The surface this nanobody covers on its target, a DUF6303 family protein from Streptomyces, takes in several strands, a short helical stretch and the neighbouring loops. It mixes aromatic and aliphatic side chains with charged groups and exposed backbone. Every structure and binding outcome described here is computed, not measured.

Target sequence: MTYEARMVTRFTGLWSLYIVTDSQWVSDWPAFDFARASAPNWAERMEALASLGYEPVNPEADWEWLELSEPDDYRVRLLARFPVQPLTSGAES

Starting nanobody: QVQLVESGGGLVQPRGSLRLSCAASGFTLDPFYMSWYRQAPGKEREMVSTILLIAGITNYSDSVKGRFTISRDNAKNTVYLHMNSLKPEDTAVYYCNAKDSYNNPWGQGTQVTVSS

Predicted complex (target, then binder):
């Protein structure tokens, strides 16, 4: 199964990551709090994904960056998207 | 401790409208998402709508799609449930819930009654 990791700043400006899964409820989607204002580097993203049980579909692919606008907040926020899949290491024994 | 406070419930006629509010009390809450649930007498609590606050993504149960709208205001700690075209089966206590890395608080609920 291929899912999508998304990394975005929270309301407080701190970075978080979540995994878009096949659940229709966003409250079921795994999430990770980087708890810092600077964007995580590649290694930090991979560690966060692994802690949630995920790995890249293609580790050589780039994250896709998008701008977000909040309704009554004139600040521009960034979101990054990246294809992921469940880790296979926990599936064998 | 962070608490959630619902308001805006009441008695309404079928096809009527209500707006529920869910506000955080406490000044450090920065949740990943906030959700509305409801529980009718004798039934299990069910999710009605949720918003992933960090991305503005919304979800609705099939029973309320097209009738209910979840939104947030500029304060970022307040979420609304706009309920339109209300039906008797929407009668329930409505609860809001939030979740971040550390906390998953619930409100005490607000009664919505749609008279037949």
């Amino acid at each position: 199964m291929t899912y999508e990791a998304r990394m975005v700043t929270r309301f407080t400006g701190l970075w978080s990551l979540y995994i878009v899964t096949d659940s229709q409820w966003v409250s079921d989607w795994p999430a990770f709090d980087f708890a810092r204002a600077s964007a995580p580097n590649w290694a930090e993203r991979m560690e966060a994904l692994a802690s949630l049980g995920y790995e890249p579909v293609n580790p050589e692919a780039d994250w896709e960056w998008l701008e977000l606008s909040e309704p009554d907040d004139y600040r521009v926020r960034l979101l990054a998207r990246f294809p992921v899949q469940p880790l296979t290491s926990g599936a064998e024994s | 401790q962070v608490q959630l406070v619902e308001s805006g419930g009441g008695l309404v006629q079928p096809r009527g409208s209500l707006r529920l509010s869910c506000a955080a009390s406490g000044f450090t809450l920065d949740p990943f998402y906030m959700s509305w649930y409801r529980q009718a007498p004798g039934k299990e609590r069910e999710m009605v709508s949720t918003i992933l606050l960090i991305a503005g993504i919304t979800n609705y149960s099939d029973s309320v799609k097209g009738r209910f709208t979840i939104s947030r205001d500029n304060a970022k700690n307040t979420v609304y449930l706009h309920m339109n075209s209300l039906k008797p089966e929407d009668t329930a206590v409505y609860y809001c819930n939030a979740k971040d890395s550390y906390n998953n608080p619930w409100g005490q609920g607000t009664q919505v009654t749609v008279s037949s």

Numbering runs sequentially along each chain, not by an antibody scheme. Each mutant is made from, and compared with, the working design, meaning the best so far.

## T50H + A55W

Q: In the binder's CDR2, T50 rests against target W25 and V26, and A55 against target Y18. What does T50H + A55W do to affinity?

A: It reduces predicted affinity sharply, and both swaps are dropped. No reliable binding arrangement emerges. The larger rings may crowd the interface, but neither can be blamed alone.

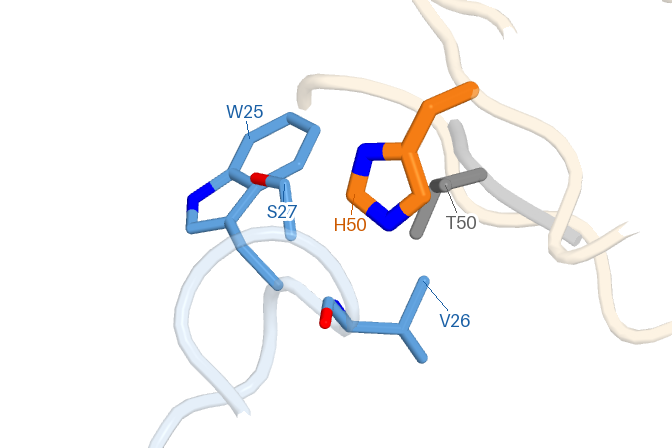
T50H near target W25, V26 and S27, with the old side chain gray, the new one orange and target residues blue. The close-ups each come from a single predicted structure, whose polar contacts are dashed; some don't hold up in repeat predictions, and the text doesn't count them.

## I54S

Q: Binder I54, in CDR2, touches target V8, R10 and Y18, and its backbone hydrogen-bonds to target R77. Which direction does affinity move with I54S?

A: Upward, by prediction, so I54S enters the working design. Serine keeps the backbone bond but gives up the packing. Binder A55 also leaves target Y18, while binder Y33 gains a hydrogen bond to the target's V26 backbone. A smaller residue may let the loops settle more comfortably.

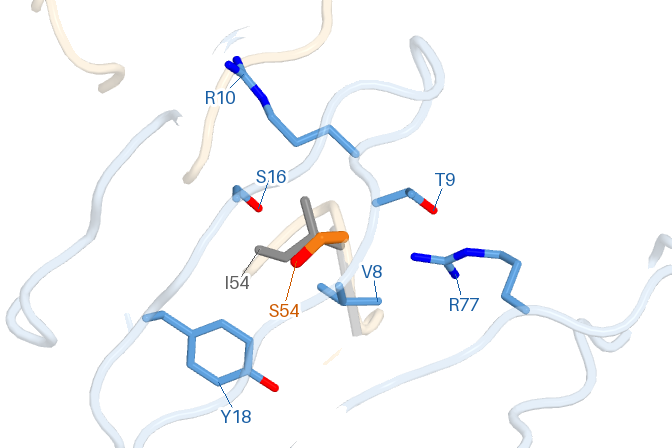
I54S among target V8, R10, Y18 and R77.

## N59P

Q: Binder N59, in CDR2, lies against target W25 and hydrogen-bonds to the backbone of Q24 and V26. Would N59P tighten or loosen the grip?

A: Loosen it greatly, in the model, and asparagine stays. The mutant cannot be placed with confidence. Proline lacks the side-chain amide and restricts the backbone, either of which could undo this attachment.

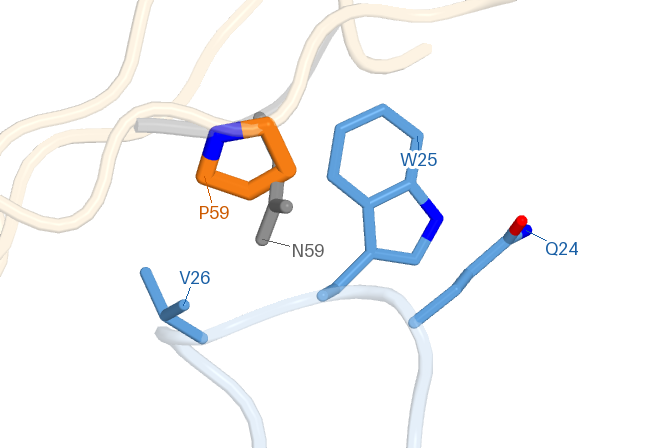
N59P laid onto the earlier design's pose, beside target Q24, W25 and V26.

## L52F

Q: Binder L52, in CDR2, sits against target Y18 and V26. What does L52F do to affinity?

A: It lowers computed affinity steeply, so leucine remains. No convincing complex forms. Both residues are hydrophobic, which suggests that the trouble is the ring's size or flat shape.

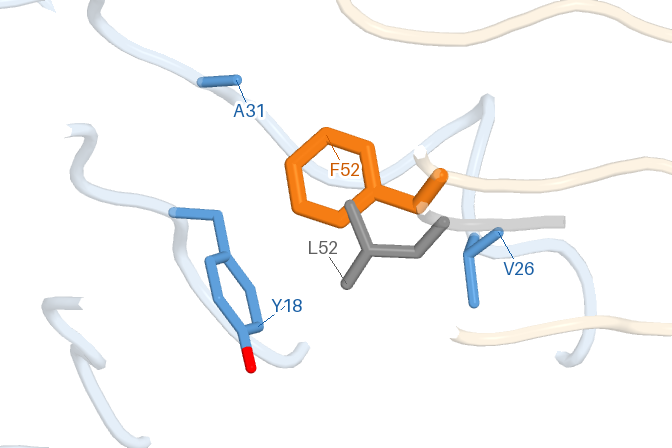
L52F with target Y18, V26 and A31.

## K99R + D100Y

Q: In the binder's CDR3, K99 hydrogen-bonds to the target's S27 backbone, and D100 just grazes target R10. Which way does affinity move with K99R + D100Y?

A: Far downward, as modelled, and the pair is discarded. The binder's placement becomes uncertain. Arginine might disturb the backbone bond, or tyrosine might add unwelcome bulk, but this mutant cannot separate the two.

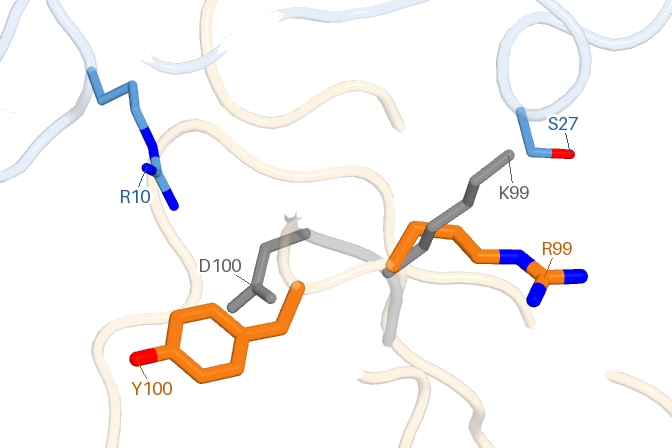
K99R + D100Y laid onto the earlier design's pose, with target R10 and S27.

## T50N

Q: Binder T50 leans on target W25 and V26. Would T50N tighten or loosen the grip?

A: Loosen it, the prediction says, so threonine stays. Asparagine keeps both contacts and adds a hydrogen bond to target S27. Elsewhere, binder N59 gains packing against target Q24, while binder F32 loses touch with the target's own F32. The new bond may not repay the cost of burying a more polar group.

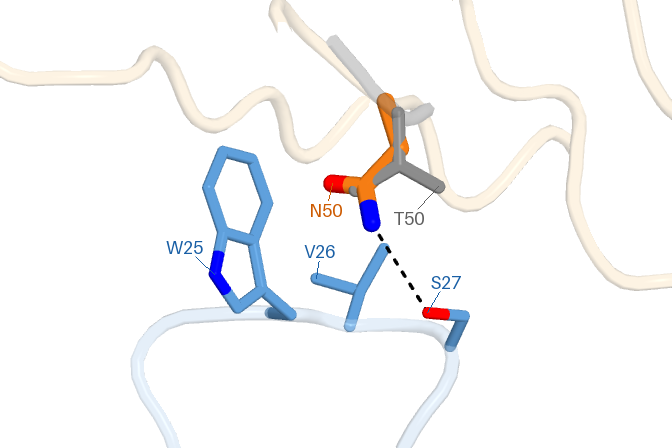
T50N beside target W25, V26 and S27.

## I51L

Q: Binder I51, in CDR2, only brushes target V26. What does I51L do to affinity?

A: It reduces predicted affinity and is not kept. Leucine makes the same marginal contact, so the interface offers no explanation. Isoleucine may better support the nanobody's own fold beneath the loop.

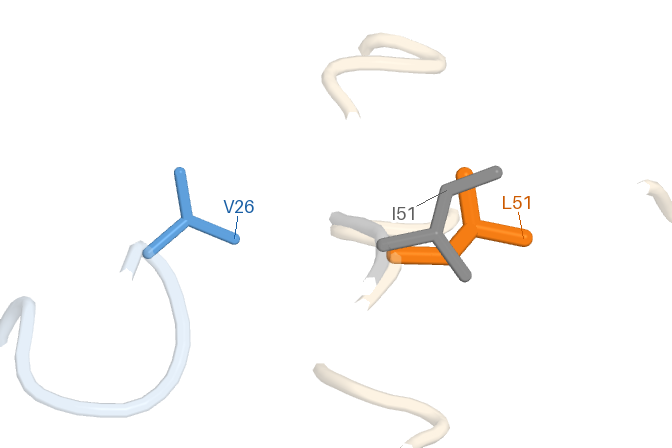
I51L near target V26.

## Y33F

Q: Binder Y33, in CDR1, contacts target V26 and S27 and hydrogen-bonds to the backbone of V26 and W29. Which direction does affinity move with Y33F?

A: Upward, in the computation, and Y33F is carried forward. The hydrogen bonds go, but the ring now meets target W29 and A31 as well as V26 and S27. Binder T50 gains contact with target S27, while binder L52 and I57 lose theirs with V26. Without its hydroxyl, the ring probably seats more snugly.

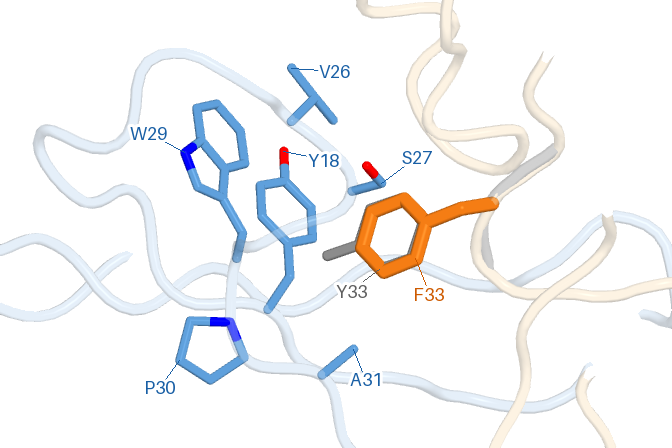
Y33F among target V26, S27, W29 and A31.

## L29E + F32Y

Q: In the binder's CDR1, L29 has no consistent target contact, while F32 nestles among target R10, S16, A31, F32 and D33. Would L29E + F32Y tighten or loosen the grip?

A: Loosen it severely, by prediction, and neither swap survives. The model finds no dependable fit. A hydroxyl may not suit the ring's close surroundings, or a charge at position 29 may unsettle the loop; the effects are not isolated.

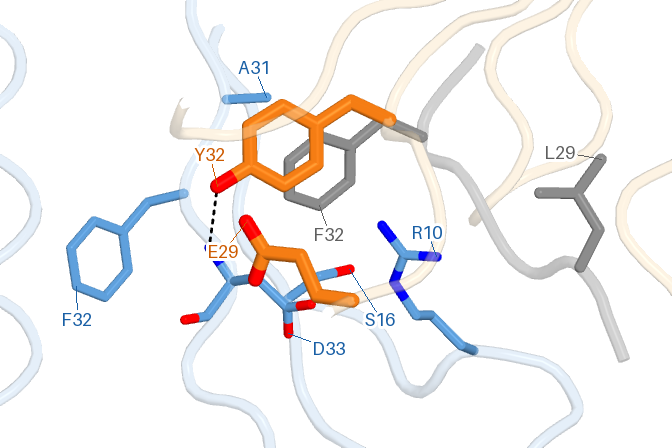
L29E + F32Y with target R10, S16, A31, F32 and D33.

## S54L + S101G

Q: Binder S54 bonds through its backbone to target R77, and binder S101, in CDR3, scarcely reaches target D33. What does S54L + S101G do to affinity?

A: It cuts modelled affinity heavily, so both serines stay. No trustworthy complex results. Leucine restores bulk where trimming it helped, and glycine could make CDR3 floppier, so either or both may be responsible.

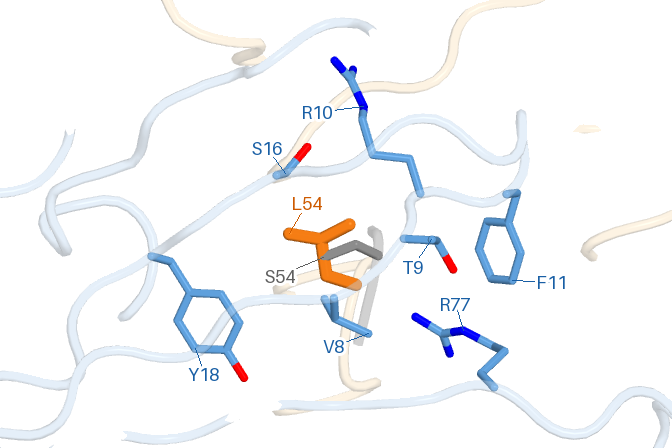
S54L among target V8, R10, Y18 and R77.

## F32L

Q: The ring of binder F32 touches target R10, S16, A31, F32 and D33. Which way does affinity move with F32L?

A: Steeply downward, as computed, and phenylalanine is retained. Leucine reaches only target R10, and binder framework residue R72 loses contact with target F11. Hydrophobicity alone seems insufficient here, where a broad ring can span the patch.

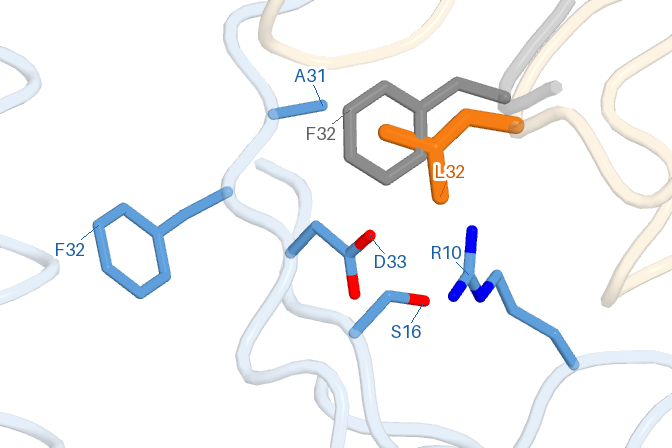
F32L with target R10, S16, A31, F32 and D33.

## F33L

Q: Binder F33 lies against target V26, S27, W29 and A31. Would F33L tighten or loosen the grip?

A: Loosen it greatly, according to the model, so F33 stays. The mutant has no well-defined place on the target. Leucine is smaller and branched, and probably cannot reproduce the ring's flat contact surface.

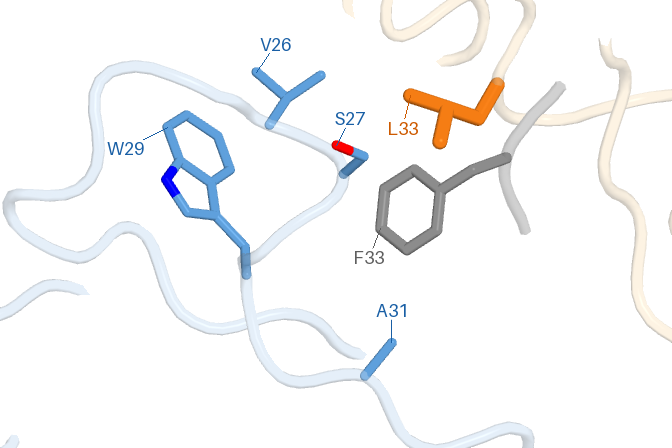
F33L beside target V26, S27, W29 and A31.

## F33Q

Q: With binder F33 in that same patch of target V26, S27, W29 and A31, what does F33Q do to affinity?

A: It reduces expected affinity drastically and is set aside. Again no reliable complex appears. Glutamine could in principle bond to the nearby backbone, but the results with tyrosine, phenylalanine and leucine suggest that an aromatic ring matters more.

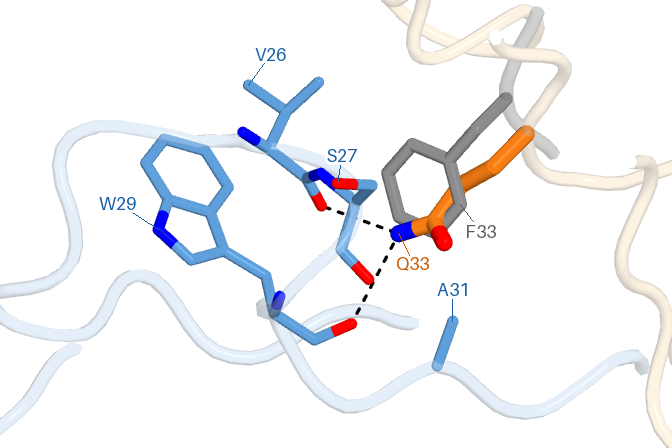
F33Q beside target V26, S27, W29 and A31.

## A55M

Q: In the working design, binder A55 makes only glancing contact with target Y18. Which direction does affinity move with A55M?

A: Upward, by prediction, and A55M joins the working design. Methionine reaches target V8, Y18, L68 and L79, a largely hydrophobic patch on the strands. Its long, flexible chain likely adapts to a surface that alanine is too short to cover.

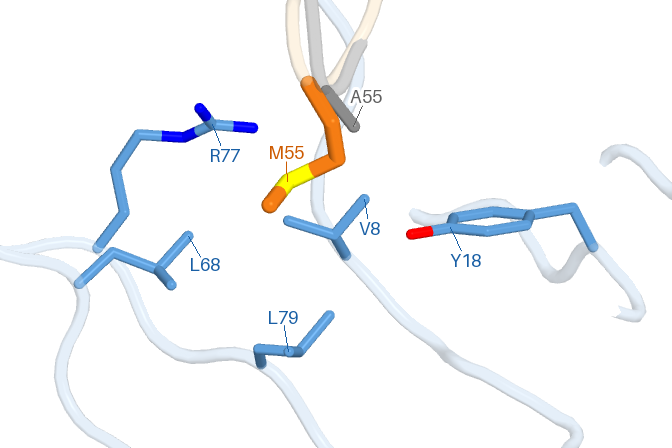
A55M with target V8, Y18, L68, R77 and L79.

## T50V

Q: Binder T50 now touches target W25, V26 and S27. Would T50V tighten or loosen the grip?

A: Loosen it, as modelled, so threonine remains. Valine keeps the same neighbours, though binder D30 loses a hydrogen bond to the target's F11 backbone. The local contacts do not explain the drop. Since asparagine also fares worse, the site may prefer threonine's combination of compact shape and a hydroxyl.

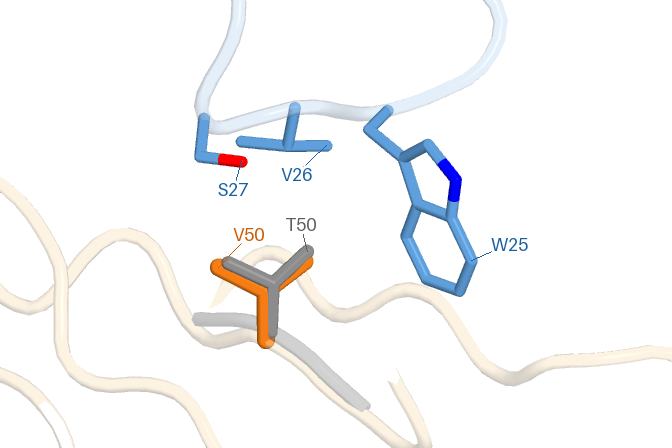
T50V against target W25, V26 and S27.

## D30E

Q: Binder D30, in CDR1, makes a salt bridge and a backbone hydrogen bond with target R10. It also touches target F11 and T12, bonding to both backbones and to the T12 side chain. What does D30E do to affinity?

A: It leaves predicted affinity about the same, and aspartate stays. Glutamate keeps the bonds to R10 and F11, but its packing shifts to R10 and the T12 contacts disappear. Binder F32 also loses target S16. The preserved salt bridge may be why the extra length is tolerated.

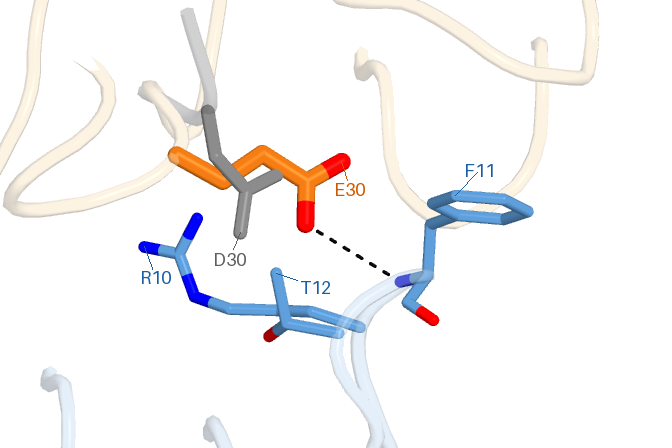
D30E near target R10, F11 and T12.

## D100S + Y102K

Q: Binder D100 and Y102, in CDR3, have no lasting contact with the target. Which way does affinity move with D100S + Y102K?

A: Upward, in the model, and both swaps are kept. Neither new residue steadily touches the target, but binder S101, between them, now rests against target D33 and hydrogen-bonds to it. Binder D30 loses its bonds to the target's F11 and T12 backbone. The pair may reshape CDR3 or make its charge more agreeable to the acidic D33, though neither swap can take the credit alone.

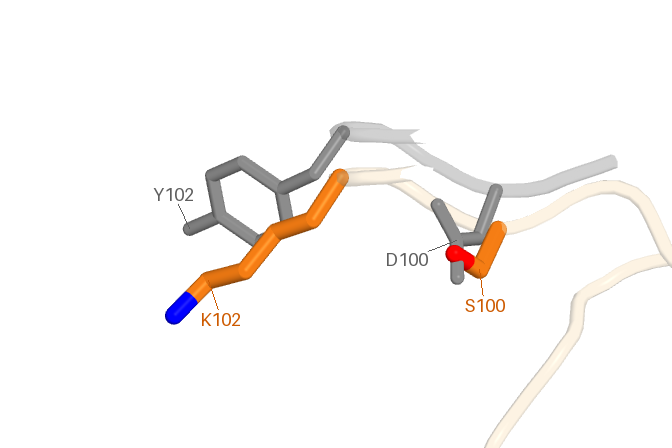
D100S + Y102K, with no target residue close enough to be drawn.

## What the target wants

The best design carries Y33F + I54S + A55M + D100S + Y102K. It is predicted to bind far better than the starting nanobody, and its interface is modelled with confidence.

Final sequence: QVQLVESGGGLVQPRGSLRLSCAASGFTLDPFFMSWYRQAPGKEREMVSTILLSMGITNYSDSVKGRFTISRDNAKNTVYLHMNSLKPEDTAVYYCNAKSSKNNPWGQGTQVTVSS

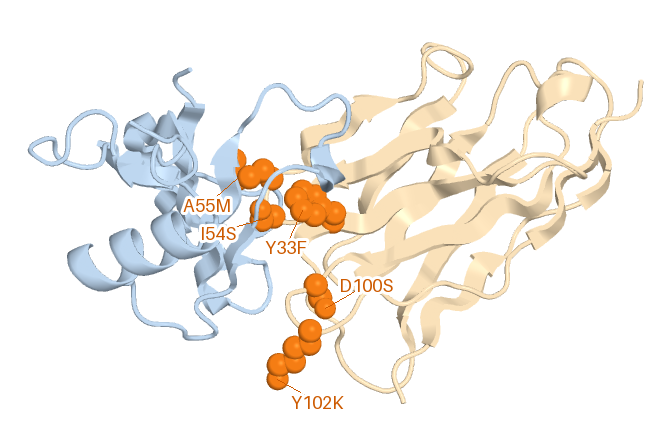
The whole final complex, with the target pale blue, the binder pale orange and side chains that differ from the start as orange spheres.

The predictions favor phenylalanine at binder positions 32 and 33, the first spanning the target's strands around R10 and A31, the second lying against V26, S27 and W29. Beside them, either acidic residue at position 30 can pair with target R10.

In CDR2, they favor threonine at 50, isoleucine at 51, leucine at 52 against target Y18, a small serine at 54, and a flexible methionine at 55 reaching target V8, Y18 and L68. Binder N59 bonds to the target's V26 backbone and joins framework residues M47 and S61 around target W25. In CDR3, the favored design has K99 bonding to the target's S27 backbone and S101, flanked by serine and lysine, bonding to target D33.

The predictions argue against removing the ring at binder position 32 or 33, adding one at 52, or placing proline at 59. Even conservative swaps at 50 and 51 carry a predicted cost, and an extra hydrogen bond does not by itself make a better design.